The target was an amidohydrolase-related domain-containing protein from Austwickia sp., possibly a single domain of it, and the binder was a helical miniprotein of 93 residues.

Target sequence: MNGYVLNDRAVVNAYGLIEDKRFVVGTDWDSSHPTPADQAAFLEAHSWDTFALWHLAVDEGAAEETMARHQFAVGDFTRVHRSALVRCVERARAGQHHVLEEAAQELLHRLDTKAGIDLGK

Starting binder: MRKLTFEELKKEIKKFGKKNGFSEEYIESLIKQMSELYKSFLEDEPEGENIQRYLIGLFFNFVLKLMRVLKFKSKEKAKELKKEYYKILDKYR

Backbone model:
């Protein structure tokens, strides 16, 4: 079931962090992604609504109050990671999730502009 | 250097919508959605710096919605809206 719906609140959150320069470049997302233990610790201290802010998509096929419901992570619960946004673009493109891909691309473009990364184009 | 207020944000979205040929009905539906998101955010009693950051994010999110519709009609129009957005954003930093 590919019932991913864009989470407007996550887009708002990520963009605001990027404009406030609360992001990192040069990380590897596979090694920087919060572990299941990190995610569980975050949820012990915060709500599911707060957890959702860090994920561009809601999987409407997944049960409420599960990690599986929140997909397309953008950061580490503190800063947006460029590497996470790259992964979001790649994953959304591969799954033909055009709305998600567009949102992730625009966030990545803005991050690159704020970071001084001009790849041309 | 100006601080963006929610009332100014609403005015900017209305200007964008009208300039780019969106119906008043559609624009008002976007304003309603934006207002509900902002109201929900304020219920958490956020600090002032977080309010400015959130308003900037709201601006982006709703410009993306407009861009998506314009892109369906004309890629050129969507690119022009994006340039216009960034020019306006520079006013608020």

The site was largely helical. Target V11, V12, Y15, A103 and L107 offered a nonpolar surface, bordered by acidic D8, E19, D20, E102 and E106 and basic R9, R22 and R110. The binder faced it mainly with helices 3 and 4. All structures and binding effects were computed, and none was measured.

The first variant was R53S/R68N/L89Y. On helix 3, R53 had lain against target G16 and L17 and formed a salt bridge with D20, while R68 met target V99 and paired with E102. L89, on helix 4, had only grazed the target. Predicted affinity fell relative to the start, which remained the working design. S53 hydrogen-bonded to target D20 and Y89 to target E19 and R110, but both arginine salt bridges were gone. The new bonds probably did not repay that loss, though no single replacement could be blamed.

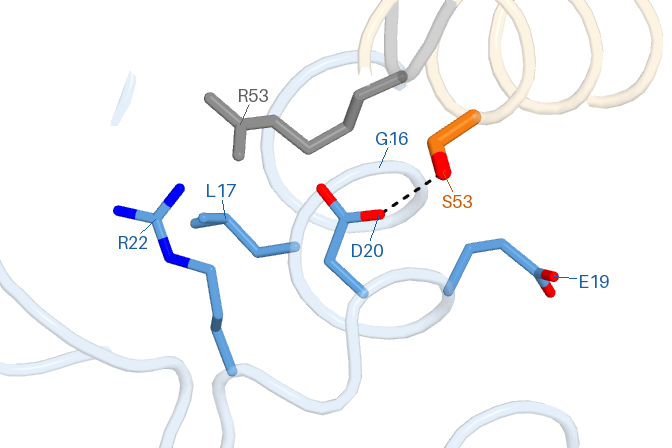
R53S near target G16, L17, E19, D20 and R22, with the old side chain gray, the new one orange and target residues blue. Dashes in these pictures mark polar contacts in a single prediction; the description keeps to bonds found in a majority of the models.

K82R changed a helix 4 lysine that had formed a salt bridge with target E106. It made no appreciable difference to predicted complex formation and was not kept. R82 preserved the bridge and reached target H109, suggesting that either positive side chain could serve.

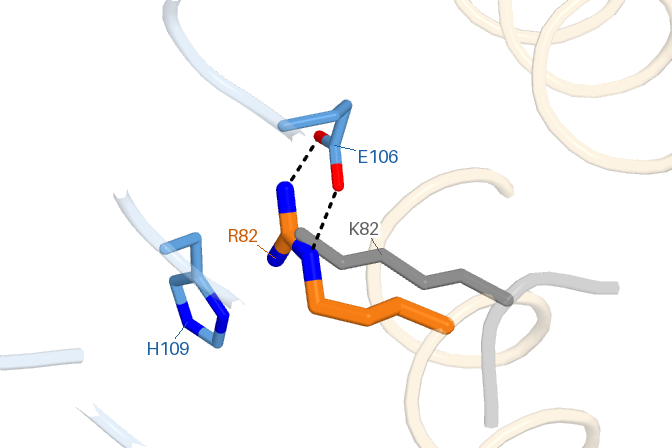
K82R beside target E106 and H109.

G57I/L89M/R93K altered residues at the margin of contact: G57 on helix 3 near target V12, Y15 and G16, L89 near target Y15, E19 and R110, and terminal R93 near target E19. The resulting binder was predicted to grip far less firmly than the working design and was discarded. No reliable bound arrangement emerged. A branched side chain in place of glycine may have held the helices apart, but that replacement was not tested alone.

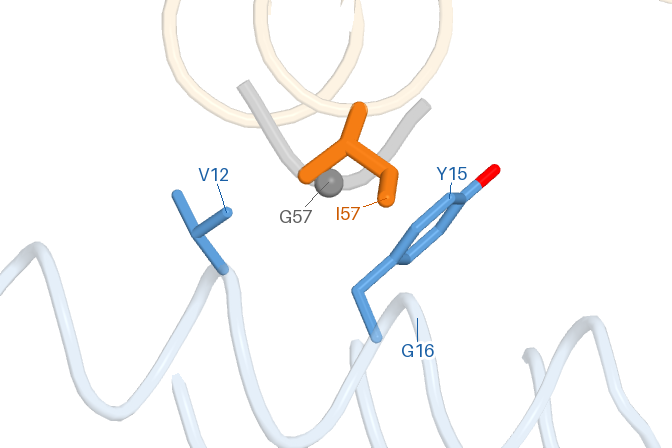
G57I with target V12, Y15 and G16.

K82A shortened the lysine that had rested against target E106 and paired with its charge. Computed affinity fell sharply, so the working design kept K82. Alanine made no lasting target contact. Since arginine had been tolerated, the likely requirement was a long, positive side chain able to reach the glutamate.

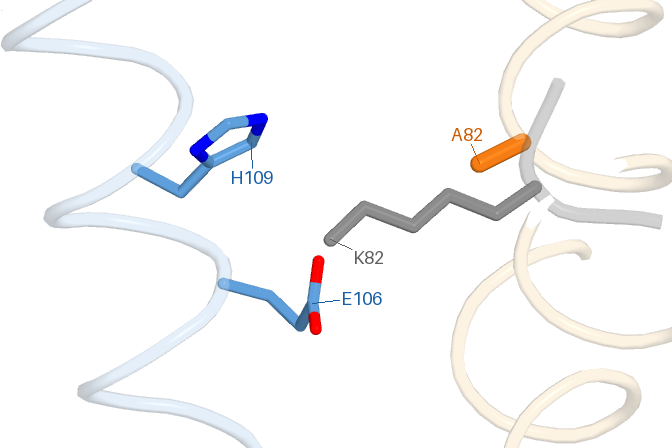
K82A beside target E106 and H109.

L58I/L64V/K65T changed helix 3, where L58 had touched target V12, L64 had covered target A103 and E106, and K65 had paired with target D8. The consequence for modelled complex formation was a large loss, and the variant was dropped. The binder could not be placed with confidence. Threonine could not supply the salt bridge, and all three new residues were beta-branched, a shape that tends to disfavor helices. Either effect could have contributed.

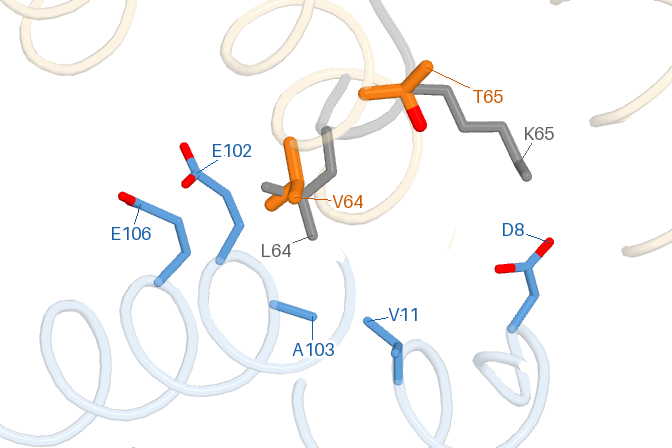
L64V and K65T with target D8, V11, E102, A103 and E106.

L64Y/Y85M replaced the leucine over target A103 and E106 and a helix 4 tyrosine that had leaned on and hydrogen-bonded to target Y15. This binder was expected to hold less firmly than the working design and was set aside. Y64 reached target Y15 and E106, but M85 had no stable contact, and binder I56 and F60 lost some packing. Crowding at position 64 and the missing ring at 85 were both plausible causes.

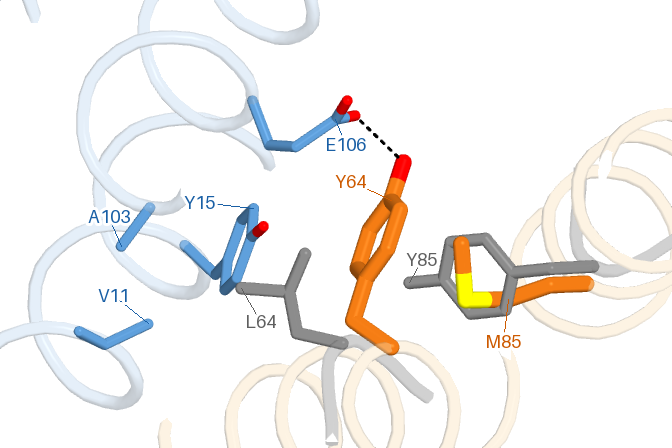
L64Y and Y85M with target V11, Y15, A103 and E106.

Y85F removed only the hydroxyl from the tyrosine bonded to target Y15. Predicted affinity rose, and the variant became the working design. F85 still lay against target Y15, without the hydrogen bond. The ring apparently supplied the useful interaction, while the hydroxyl may not have repaid the cost of leaving water.

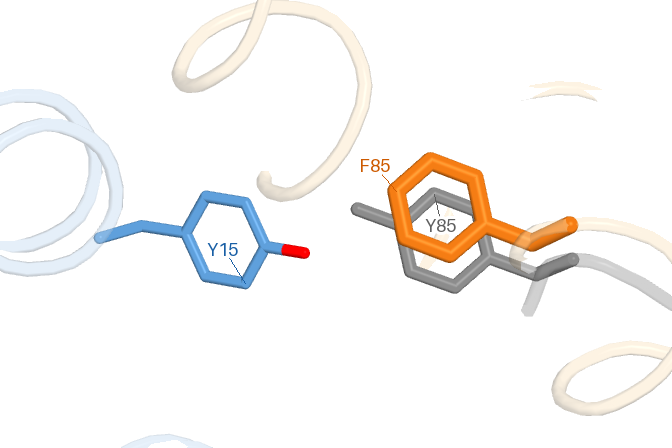
Y85F beside target Y15.

S35R changed a helix 2 serine that had no consistent contact with the target. It brought a gain in predicted complex formation and was carried forward. R35 had no consistent contact either, but binder L37 now touched target D8 and binder F41 met target R9 and V12, while binder Y54 left V12. Any benefit seemed indirect, perhaps through the seating of helix 2.

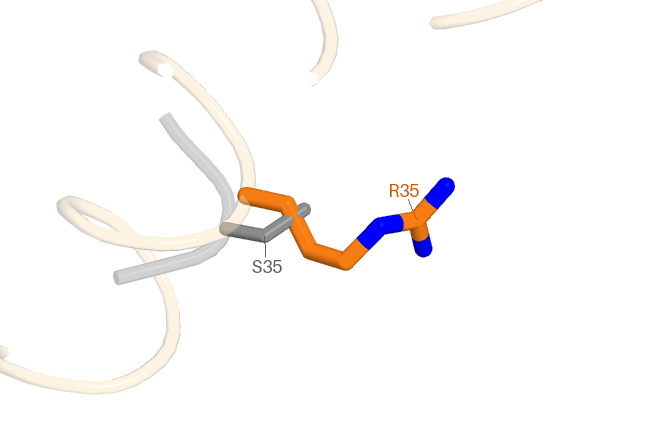
S35R, with no target residue close enough to be drawn.

In R53Q/K71R/R93Q, the outgoing R53 had covered target G16, L17 and D20, K71 on helix 3 had paired with target E102, and R93 with target E19. The modelled grip was weaker than the working design's, and none of the replacements was adopted. R71 bridged target E102 and E106, but Q53 retained only target G16, and Q93 made a hydrogen bond in place of the salt bridge. The losses probably outweighed the added pairing.

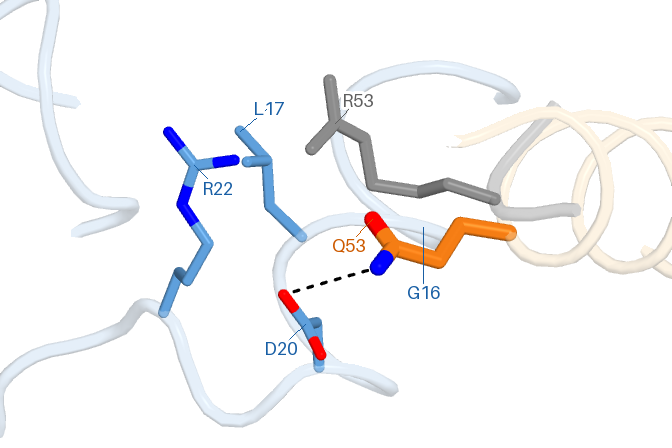
R53Q with target G16, L17, D20 and R22.

R68K replaced the arginine that had lain across target V99 and E102 and paired with the latter. Predicted affinity fell, so R68 stayed. Lysine scarcely reached either residue, and binder M67 lost contact with target E106. Charge alone appeared insufficient here without arginine's length and broad tip.

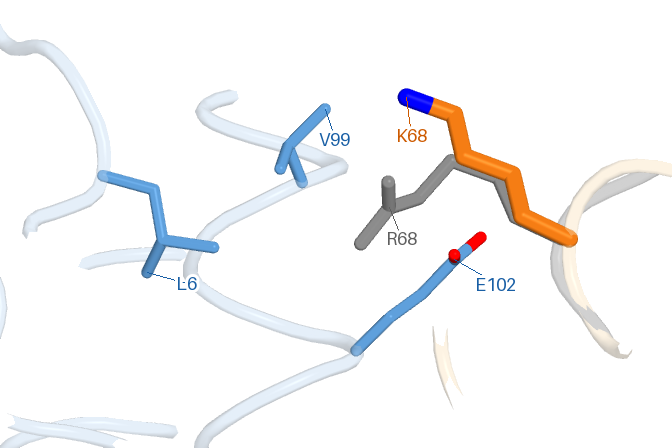
R68K with target L6, V99 and E102.

F60A removed a helix 3 ring that had nestled among target V11, Y15, E106 and L107. Computed complex formation was about the same, and the working design was left as it was. A60 touched only target Y15, while binder Y86 gained a hydrogen bond and packing with target H109. That may have compensated, or the ring may have contributed less than its central position suggested.

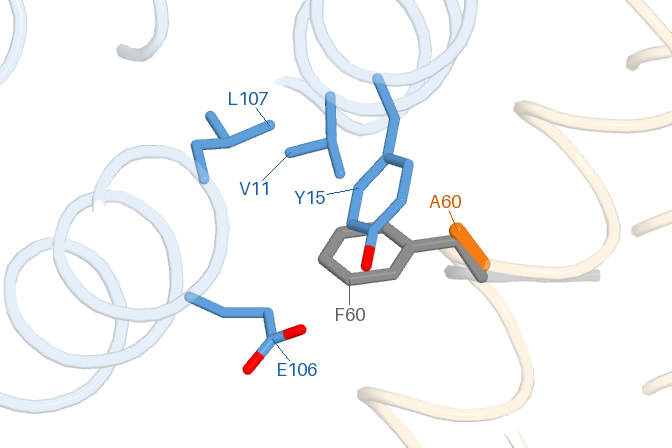
F60A with target V11, Y15, E106 and L107.

R53Q, this time alone, replaced the arginine spanning target G16, L17 and D20, close to the like charge of target R22. The binder was predicted to hold far less firmly and was rejected. Q53 only skimmed target G16 and D20, and binder S40 and F41 lost their contacts with target R9. Arginine seemed to anchor this end of the interface despite the nearby positive charge. The milder loss with R53Q/K71R/R93Q hinted that its other replacements had partly compensated.

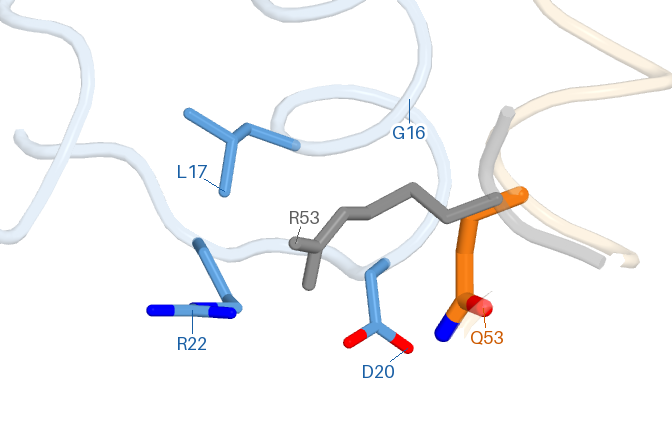
R53Q near target G16, L17, D20 and R22.

R93Y changed the terminal arginine, which had paired with target E19 while sitting near positive target K114. Predicted affinity stayed roughly level, and R93 was retained. Y93 merely brushed target D20. Losing an attraction and a repulsion together may have left little net effect.

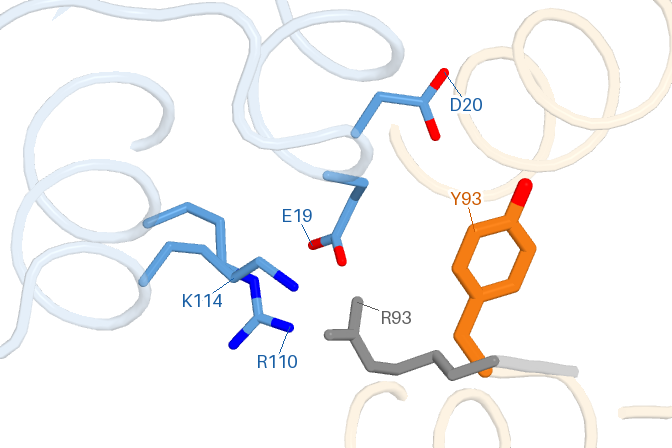
R93Y with target E19, D20, R110 and K114.

F85L exchanged the ring resting on target Y15 for a smaller aliphatic side chain. The result was a loss in modelled complex formation, so F85 stayed. L85 made no persistent target contact, and a new salt bridge from binder D90 to target R110 did not make up the difference. Leucine probably lacked the reach and flat face needed to meet the tyrosine.

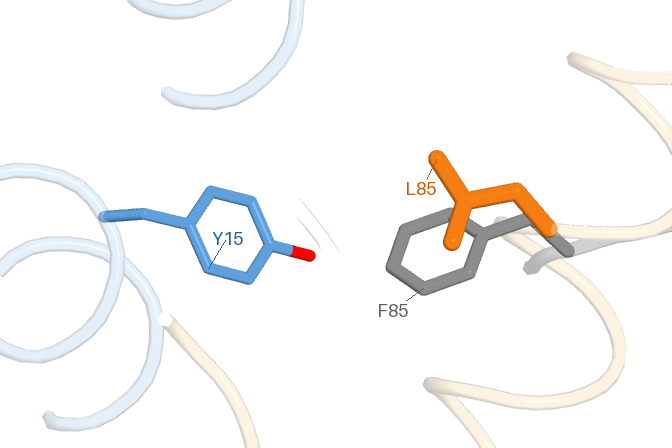
F85L beside target Y15.

K82R/L89I changed the lysine paired with target E106 and the leucine that had grazed target Y15, E19 and R110. This binder was predicted to grip more firmly and became the working design. R82 kept the salt bridge and both touched and hydrogen-bonded to target H109, which also bonded to binder Y86. I89 remained peripheral. The H109 bonds were a plausible cause, but K82R alone had been neutral in an earlier background, so the gain could be assigned only to the pair.

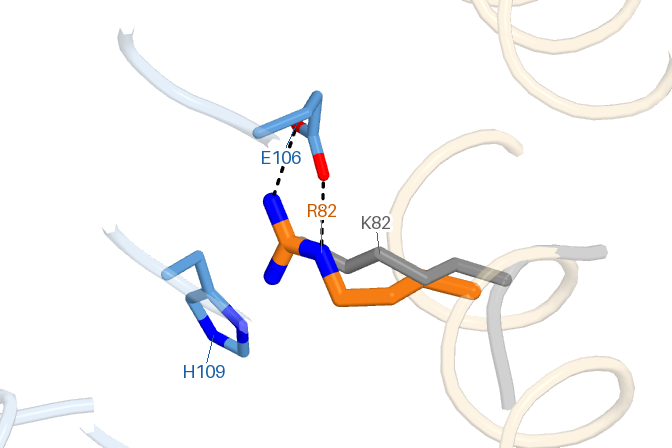
K82R with target E106 and H109.

L9A/N50K/K71R combined replacements at L9 on helix 1 and N50 on helix 3, neither in regular contact with the target, with one at K71, by then paired with target E102 and E106. Computed affinity rose, and all three entered the working design. R71 kept both bridges, A9 and K50 stayed out of contact, and binder N61 picked up target V11 while some other packing was lost. The contacts did not clearly explain the gain or single out a replacement.

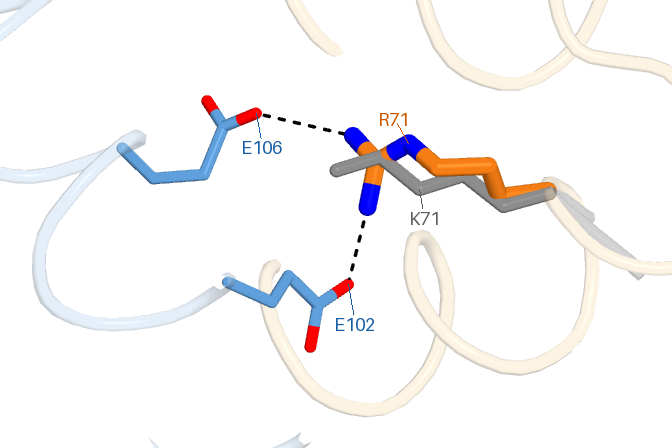
K71R with target E102 and E106.

F85I put a beta-branched side chain in place of the ring against target Y15. Predicted complex formation suffered a large loss, and the replacement was not kept. I85 did not maintain contact with the target, and binder R82 lost its hydrogen bond to target H109. As with leucine, hydrophobicity seemed a poor substitute for an aromatic ring.

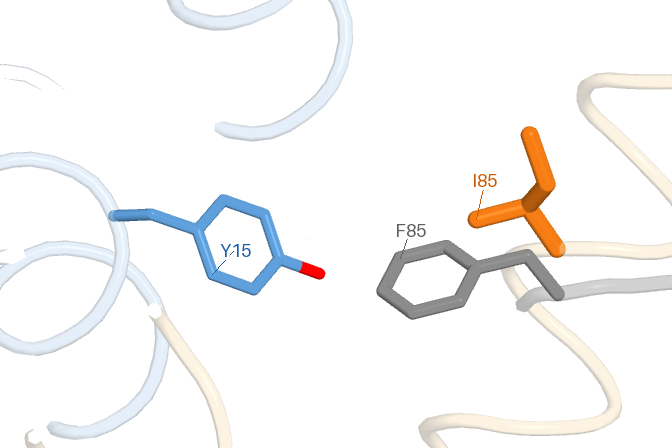
F85I beside target Y15.

F60Y/I89F added a hydroxyl to the ring among target V11, Y15, E106 and L107 and enlarged the peripheral isoleucine. The predicted grip was far weaker than the working design's, and the variant was dropped. Y60 kept target Y15 but left the other three, hydrogen-bonding instead to target E19 and R110. F89 hardly reached target R110, and binder I56 and F85 both lost target Y15. The hydroxyl may have drawn the ring toward polar partners, or F89 may have crowded its neighbors.

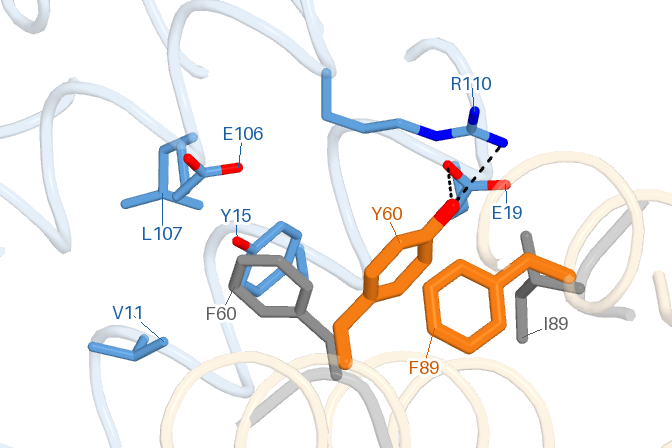
F60Y and I89F with target V11, Y15, E19, E106, L107 and R110.

The best design overall carried L9A/S35R/N50K/K71R/K82R/Y85F/L89I. It was predicted to bind far better than the start, with a confidently modelled interface.

Final binder: MRKLTFEEAKKEIKKFGKKNGFSEEYIESLIKQMRELYKSFLEDEPEGEKIQRYLIGLFFNFVLKLMRVLRFKSKEKAKELRKEFYKIIDKYR

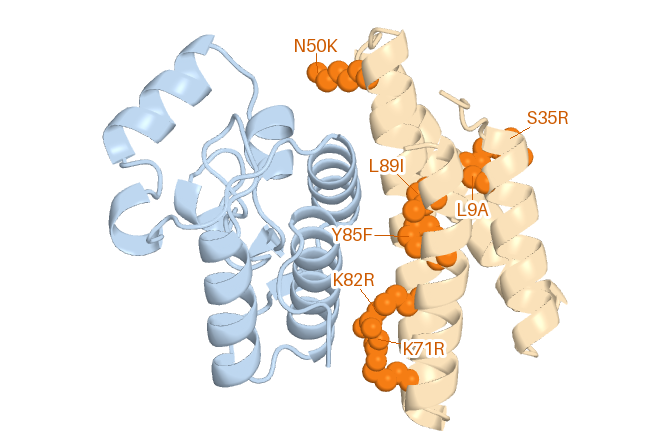
The whole final complex, with the target pale blue, the binder pale orange and side chains that differ from the start as orange spheres.

The predictions favored long, positive side chains facing the target's acidic residues. The clearest cases were arginine at binder position 53 by target D20, arginine at 68 over target V99 and E102, and lysine or arginine at 82 against target E106. Binder K65, R71 and D90 added salt bridges to target D8, to E102 and E106, and to R110, respectively, though their individual worth was not isolated.

Against target Y15, the predictions favored an aromatic ring at binder position 85, with phenylalanine ahead of tyrosine. Binder I56, F60, N61 and L64 covered the middle of the site, L37, S40 and F41 gathered around target R9, and binder R82 and Y86 met target H109. Alanine at 60 and tyrosine at 93 were tolerated. The single replacements to avoid were glutamine at 53, lysine at 68, alanine at 82, and leucine or isoleucine at 85. Bulk at 57, tyrosine at 60 or 64, and added beta-branching along helix 3 also looked unfavorable, but only on the evidence of combined replacements.